# Fitting a nanobody to the strands of a BrnT family toxin

An exposed β-sheet that mixes acidic and aromatic side chains poses two chemical problems. Its carboxylates and backbone groups need polar partners when they lose water, while its rings need close nonpolar cover. The target here, a BrnT family toxin from Acidobacteriota, presented such a surface to a 114-residue nanobody.

Target sequence: MKFEWDATNVSHIARHKVTPDEAEQALRNDPFDLCYEMVGGEERWTSIGHADNLRVLLLVWTLRGEEVVRVVTARGASKTAGRVYLREKGFGL

Starting nanobody: QVQLVETGGGLVQPGGSLRLSCTASGFSYSHGSPTWYRQAPGKQRELVAVIVGMLGDPNYTDSVRGRFTISRDNTKNMVYLQMNSLKPEDTAVYYCNVLRFGSWGQGTQVTVSS

Folding the sequences together gives this model.
């Protein structure tokens, strides 16, 4: 799995205190997909996943080509959504 | 290490049916979104059907709605596409995918012709 990062999406997720490393981890740690939609001819996925330190993130991403993921936005999940996510993953409360 | 194998394609007459299967190894379907795509020669790959997440209802592109059914069996780590009332425009290579991050398989050819 490869990721596309540029100044635009790096700075965008930085507004929500999210790093590229955290976003990549959350998408590699078997995230839950929440939504799919087509926006302007581009697939957009919304997923919830956790960084390696168990920070829970909400991510919007798309595919660029066959194997490249672009993170469109990412932010911390709400407290409620984070608790539900960690419970479903089998982590302690 | 993710491996995807599509099977069940073939040559069928218009109005016929086929059932495609997707075998996946190296991951679990339980949290991902099983998806079927198709690509006709000279065209872009298009989404055909998806189950979004653990609880999502199936979704379909308009051209197959009411004719195709996506399903999964998490105990066997299998995904299926039942295709009924097939039309010549359904002719394509069909690909399964899960979690968006795996490699693509070789696909399975579906040909609908008289």

Residues were numbered sequentially along each chain, without an antibody numbering scheme. Each variant was compared with its parent, the best design up to that point. All structures were computed predictions, and the outcomes came from assessing their interfaces rather than from experiment.

## 1. G53A

Gly53, in the binder's CDR2, only grazed the target's Asp33. With alanine there, the variant ranked about the same and was not kept. Ala53 stayed just as marginal, while nearby Met54 formed a backbone hydrogen bond with Asp33 and the binder's His31 bonded to the target's Asp30. These additions brought no net benefit.

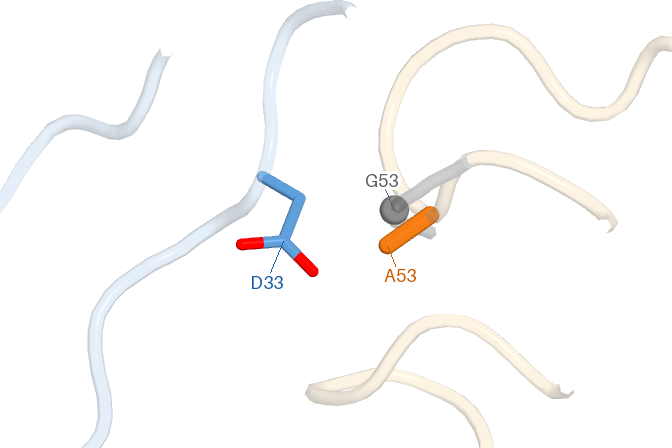
G53A beside Asp33, with the old side chain in gray, the new one in orange and target residues in blue. In every panel, a dashed line is a polar contact in that particular model; the discussion ignores those that don't recur across predictions.

## 2. G32R/L99P

The binder's Gly32, in CDR1, lay at the fringe of the target's Asp33, and Leu99 in CDR3 had no lasting contact. This pair of substitutions ranked better and became the parent.

Arg32 formed a salt bridge with the target's Asp30, and Pro99 rested against its Trp45 and Trp61. The binder's Val50 and Val52 also reached the target's Tyr36, although Trp104 lost a hydrogen bond to the backbone of the target's Glu66. Charge pairing and a compact ring against tryptophans were both plausible gains, but neither substitution was tested alone.

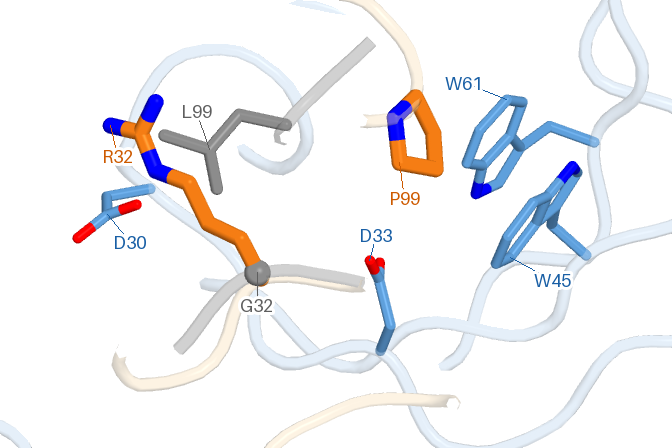
G32R/L99P with the target's Asp30, Asp33, Trp45 and Trp61, the old binder superposed on the new pose.

## 3. G102N

In CDR3, Gly102 brushed the target's Glu67. Asparagine left the ranking essentially unchanged, so glycine stayed. The amide found no regular partner, which probably explained its lack of effect.

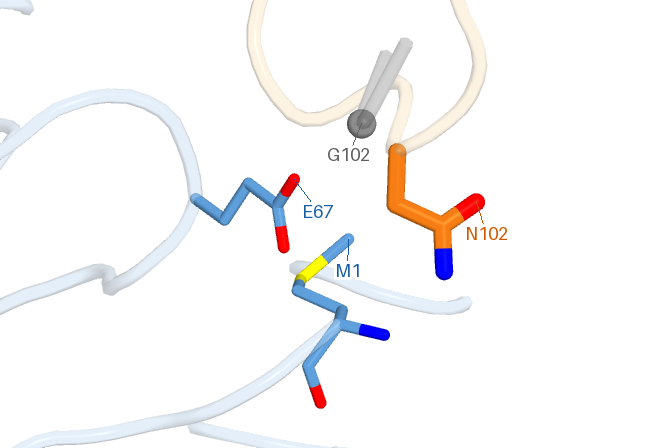
G102N near the target's Met1 and Glu67.

## 4. P99N

The binder's Pro99 lay against the target's Trp45 and Trp61. The asparagine variant ranked worse. Asn99 held neither ring, and the nanobody settled into a different position, losing the salt bridge from its Arg45 to the target's Glu66. Its Phe101 moved onto the target's Met1 and Trp61, evidently without compensating. A polar amide seemed a poor replacement for proline's nonpolar, backbone-constraining ring.

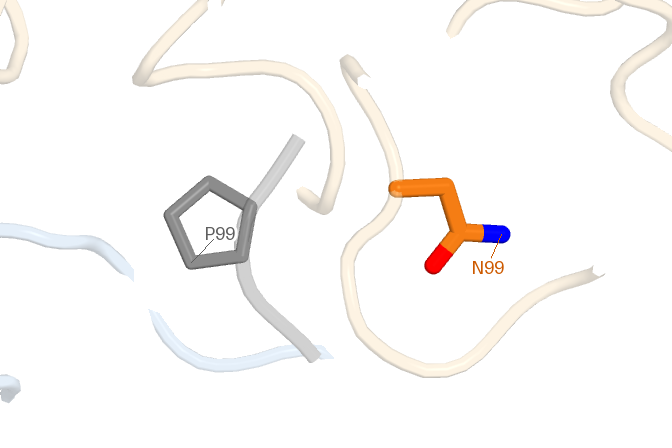
P99N, with the old binder superposed on the new pose.

## 5. S33A/V52T

Ser33 of CDR1 hydrogen-bonded to the target's Asp33 and touched Trp45, while Val52 of CDR2 lay along the target strand from Asp33 to Tyr36. The variant ranked level with the parent and was set aside.

Ala33 kept only a packing contact with Asp33, and Thr52 traded its broad contact for a hydrogen bond to the target's Leu34 backbone. Elsewhere, the binder's Gly53 gained a backbone bond with Asp33 and Leu47 reached Trp45. Gains and losses may have cancelled.

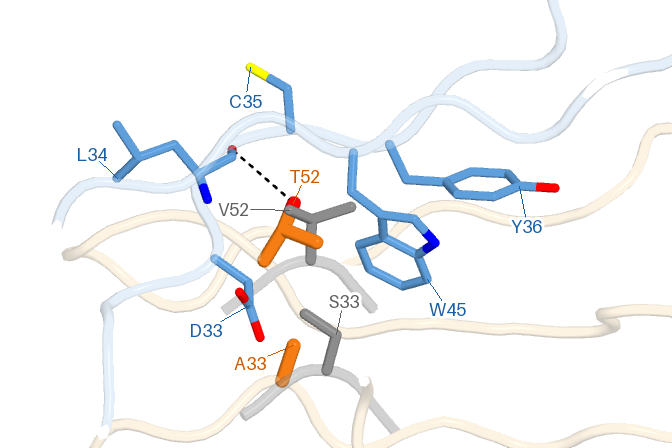
S33A/V52T with the target's Asp33, Leu34, Cys35, Tyr36 and Trp45.

## 6. P99D

Aspartate replaced the binder's Pro99, the residue touching the target's Trp45 and Trp61. The result ranked worse. As with asparagine, both contacts disappeared, Phe101 moved onto the target's Met1 and Trp61, and the binder's Arg100 left Met1. Since the neutral and charged replacements behaved alike, losing the proline ring was a likelier cause than adding a charge.

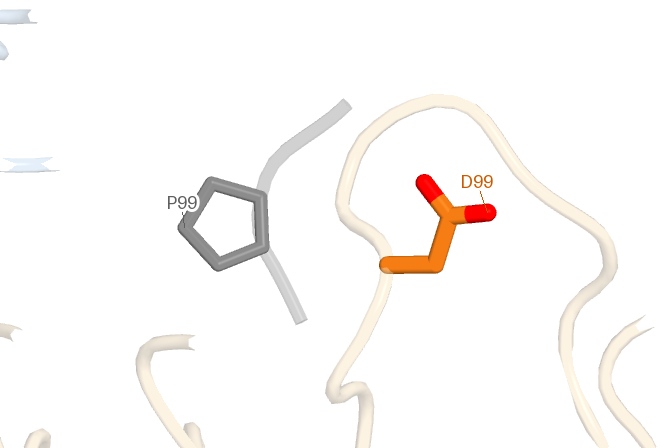
P99D, with the old binder overlaid on the new pose.

## 7. T35Y

Thr35, in CDR1, made glancing contact with the target's Trp45. Tyrosine here ranked worse. The new ring found no stable contact, and the binder's Val52 lost touch with the target's Asp33 and Leu34. Its bulk may have disturbed the neighboring fit.

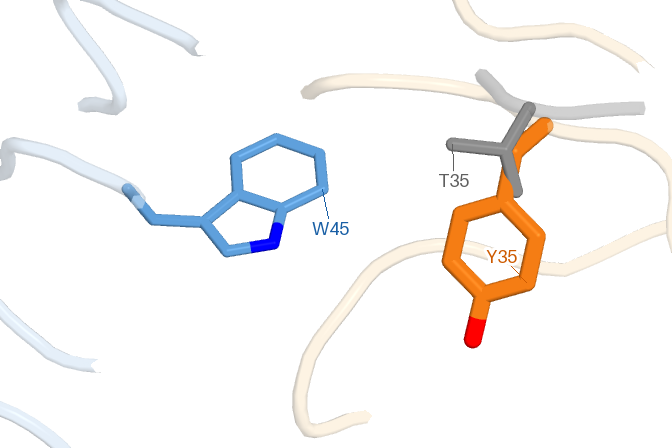
T35Y beside the target's Trp45.

## 8. G102S

The binder's Gly102, still at the edge of the target's Glu67, was changed to serine. This variant ranked better and was carried forward. Ser102 had no persistent contact of its own, but the binder's Ser33 regained a backbone hydrogen bond to the target's Asp33 that the starting design had made. The effect was presumably indirect, and local contacts did not explain why serine helped where asparagine had not.

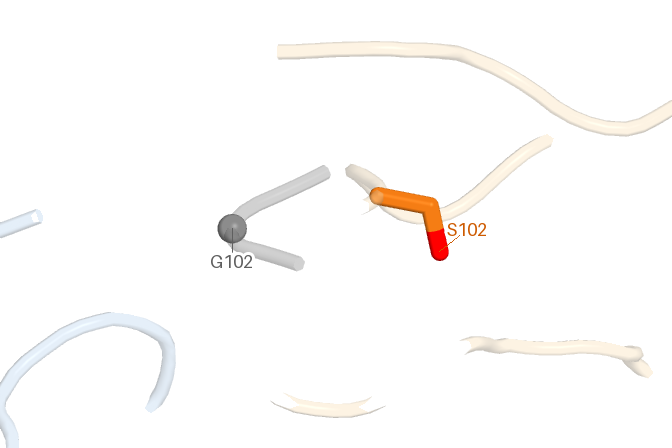
G102S, with the old binder superposed on the new pose.

## 9. G53A

Alanine was tried again at the binder's Gly53, which still skimmed the target's Asp33, now with Arg32, Pro99 and Ser102 present. It ranked worse.

The binder's Met54 gained a backbone bond to Asp33 and contacts with the target's Phe32 and Leu34, but His31 and Ser33 both lost their backbone bonds to Asp33. CDR2 appeared to gain at CDR1's expense. Those bonds had not been lost in the first variant, which could explain why alanine was harmless there.

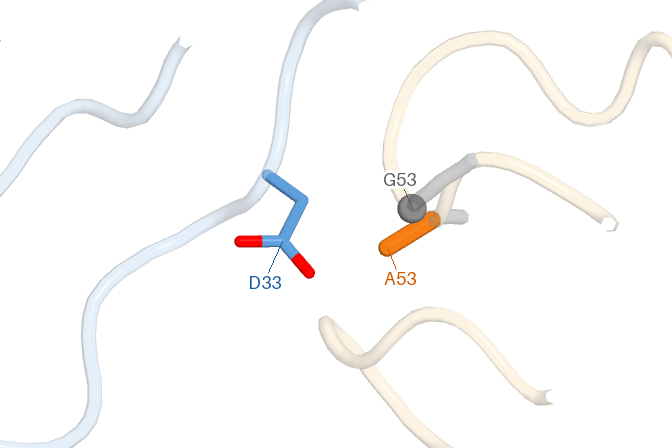
G53A next to the target's Asp33.

## 10. V52I/R100K

The binder's Val52 covered target residues Asp33 to Tyr36. Arg100, in CDR3, touched the target's Met1, Pro31, Trp61 and Val69, formed a salt bridge with Asp33 and hydrogen-bonded to the Leu27 backbone. Together the substitutions ranked worse.

Ile52 kept all of valine's partners. Lys100 kept the salt bridge and touched Leu27, but lost the hydrogen bond to it and the Val69 contact. The binder's Ser33 also lost its backbone bond, and Asn59 left the target's Tyr36. Lysine's shorter reach and fewer donors may have mattered, though isoleucine could have shared the blame.

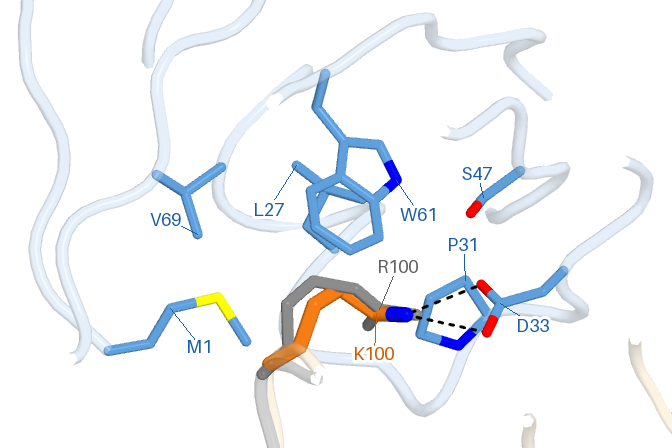
R100K among the target's Met1, Leu27, Pro31, Asp33, Ser47, Trp61 and Val69.

## 11. R100H

Histidine alone replaced the binder's Arg100, which had linked the target's Asp33 and Leu27 amid nonpolar neighbors. The variant ranked far worse. His100 still touched Met1, Pro31 and Trp61, but it offered Asp33 only a hydrogen bond and reached neither Leu27 nor Val69. Short and mostly uncharged, histidine apparently could not supply the length and positive charge that suited this spot.

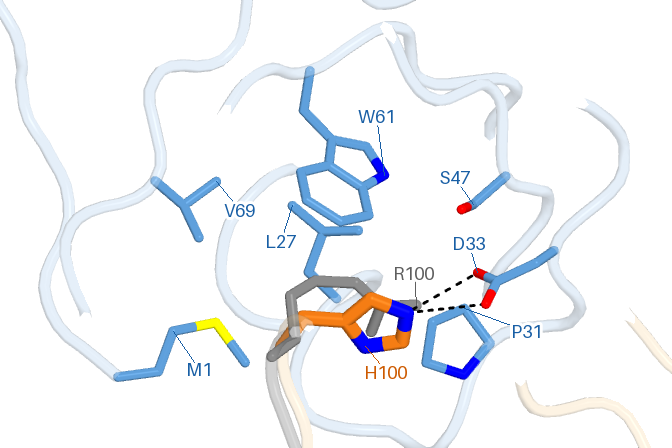
R100H with the target's Met1, Leu27, Pro31, Asp33, Ser47, Trp61 and Val69.

## 12. G53A/R100H

This variant changed two binder residues near the target's Asp33: Gly53, at its margin, and Arg100, its salt-bridge partner. It ranked far worse than the parent. His100 again lacked the salt bridge and the Leu27 bond, and the backbone bonds from the binder's His31 and Ser33 vanished, as with G53A alone. The single substitutions suggested that histidine caused most of the drop.

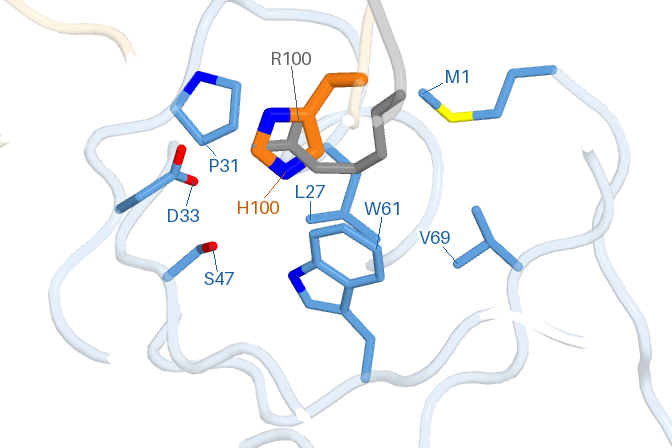
The R100H substitution of this pair, near the target's Met1, Leu27, Pro31, Asp33, Trp61 and Val69.

## 13. V52T/F101S

The binder's Val52 spanned the target's Asp33 to Tyr36, whereas Phe101 of CDR3 lightly touched Asp30 and Pro31. The combination ranked worse. Thr52 retained only Leu34 and Cys35, and Ser101 had no consistent partner. The binder's Gly53 and Asn59 made new hydrogen bonds to the target's backbone, but His31 and Ser33 lost their backbone bonds to Asp33. A loosened CDR1 was a possible cause, though not one attributable to either substitution.

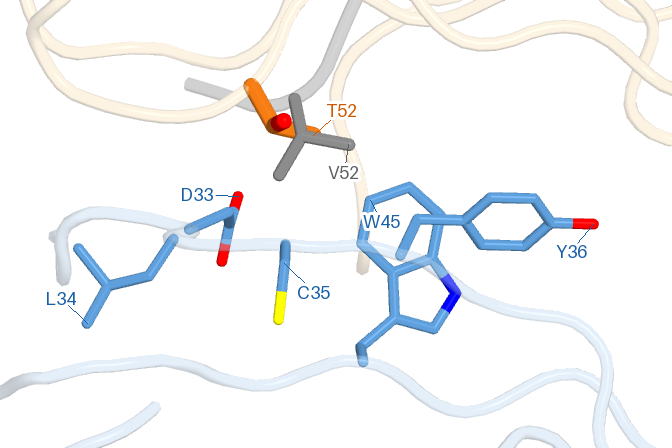
The V52T substitution of this pair, with the target's Asp33, Leu34, Cys35, Tyr36 and Trp45.

## 14. V50Y

Val50, in CDR2, sat against the target's Tyr36 and Trp45. With tyrosine in its place, the design ranked far worse. Tyr50 touched only Tyr36, the binder's Leu47 and Asn59 both lost that ring, and its Tyr37 lost a hydrogen bond to the target's Glu43. The larger side chain probably wedged apart a region that valine had fitted closely.

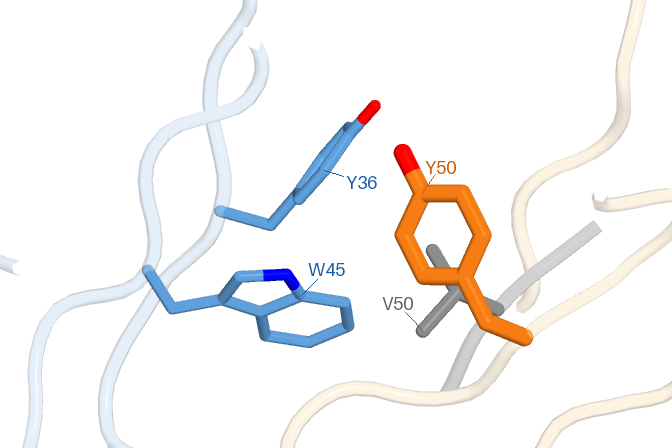
V50Y beside the target's Tyr36 and Trp45.

## 15. F101Y

A hydroxyl was added to the binder's Phe101, which lay loosely by the target's Asp30 and Pro31. The ranking hardly moved, and the parent was retained. Tyr101 did hydrogen-bond to Asp30, but a bond at the interface rim may have done little more than replace one to water.

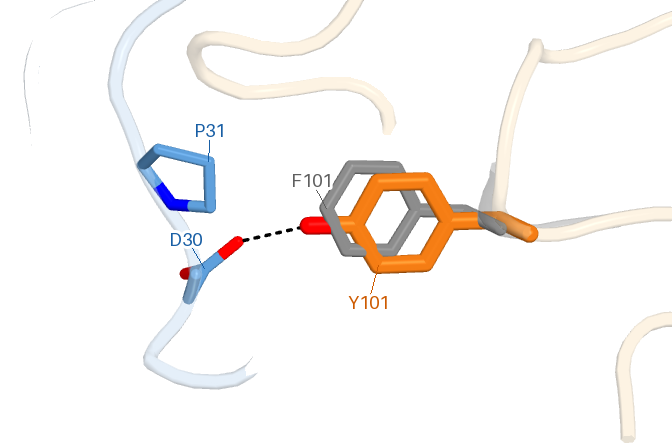
F101Y near the target's Asp30 and Pro31.

## 16. V52T

Threonine was now tested alone at the binder's Val52, which lay along the target's Asp33, Leu34, Cys35 and Tyr36. It ranked worse. Thr52 bonded to the Leu34 backbone and kept Cys35 and Tyr36, but lost Asp33. Because the two side chains are similar in shape, nonpolar cover seemed more useful here than a hydroxyl. The earlier neutral result had involved S33A and a different parent, and this loss was enough to leave the effect of F101S uncertain.

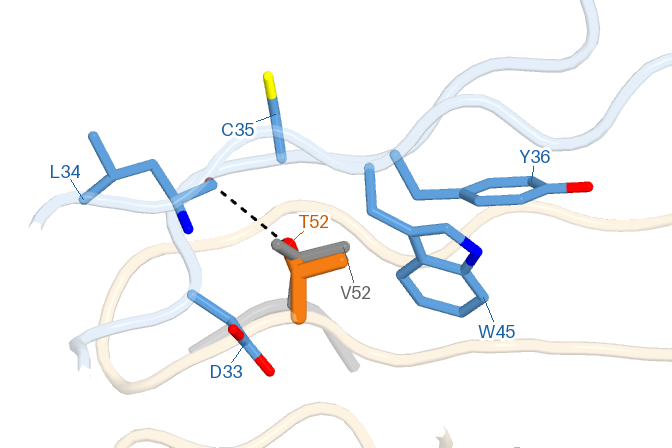
V52T along the target's Asp33, Leu34, Cys35 and Tyr36, with Trp45 nearby.

## 17. F101V

Valine replaced the binder's Phe101, a marginal neighbor of the target's Asp30 and Pro31. The variant ranked better and became the parent. Val101 made no sustained contact, so the contacts offered no explanation. A smaller, β-branched residue may have suited the CDR3 conformation better than either aromatic ring.

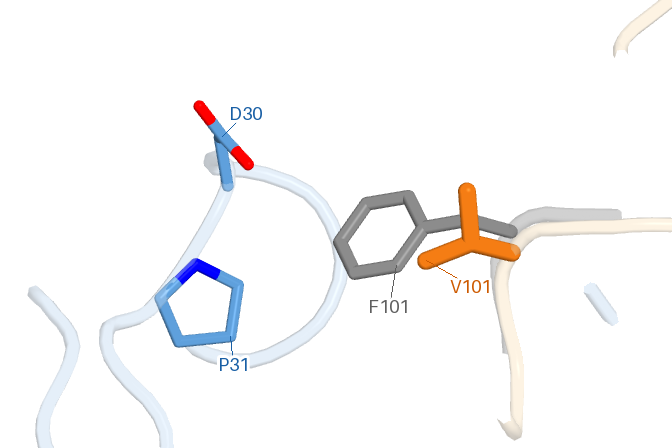
F101V near the target's Asp30 and Pro31.

## 18. S28T

Ser28, in CDR1, had no regular contact with the target. Threonine made no appreciable difference to the ranking and was not adopted. It also stayed clear of the target, consistent with a position outside the interface.

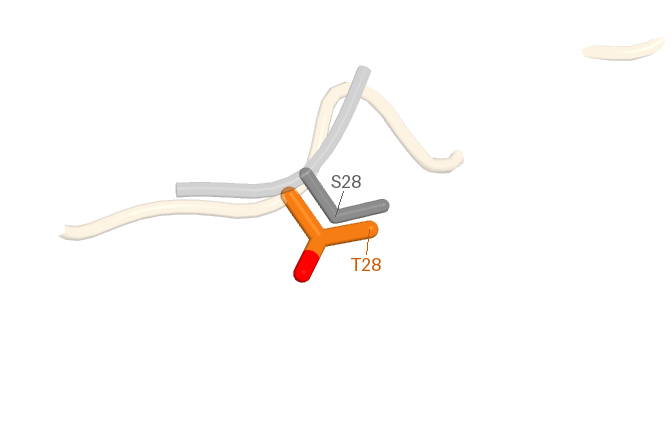
S28T in the binder's CDR1.

## What the predictions favored

The best design was variant 17, carrying G32R/L99P/F101V/G102S. It ranked far better than the starting nanobody, although its interface was predicted with only moderate confidence and actual binding remained unknown.

Final nanobody: QVQLVETGGGLVQPGGSLRLSCTASGFSYSHRSPTWYRQAPGKQRELVAVIVGMLGDPNYTDSVRGRFTISRDNTKNMVYLQMNSLKPEDTAVYYCNVPRVSSWGQGTQVTVSS

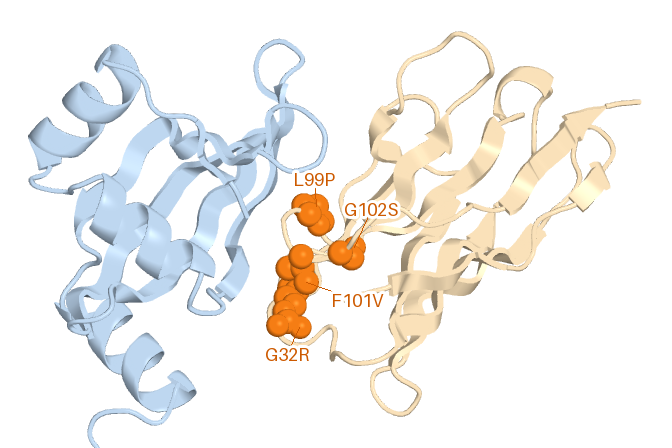
The final complex, with the target in pale blue, the binder in pale orange and side chains that differ from the start as orange spheres.

The predictions favored a polar network centered on the target's Asp33. The binder's His31 and Ser33 supplied backbone hydrogen bonds, and Arg100 supplied a salt bridge while lying against the target's Met1, Pro31 and Trp61. Around this center, the binder's Arg32 paired with the target's Asp30, and framework residues met two glutamates: Tyr37 engaged Glu43, while Arg45 and Trp104 engaged Glu66.

Over the target's Tyr36, Trp45 and Trp61, the models favored compact nonpolar side chains: valine at binder positions 50 and 52 and proline at 99, supported by Leu47. Glycine was preferred at 53, and valine at 101 and serine at 102 helped without steady contacts of their own.

The changes to avoid, by these predictions, were tyrosine at binder positions 35 or 50, asparagine or aspartate at 99, threonine alone at 52, and a shorter replacement for Arg100, histidine above all. An added hydrogen bond did not by itself improve a design, particularly when it cost nonpolar cover or the CDR1 backbone bonds to the target's Asp33.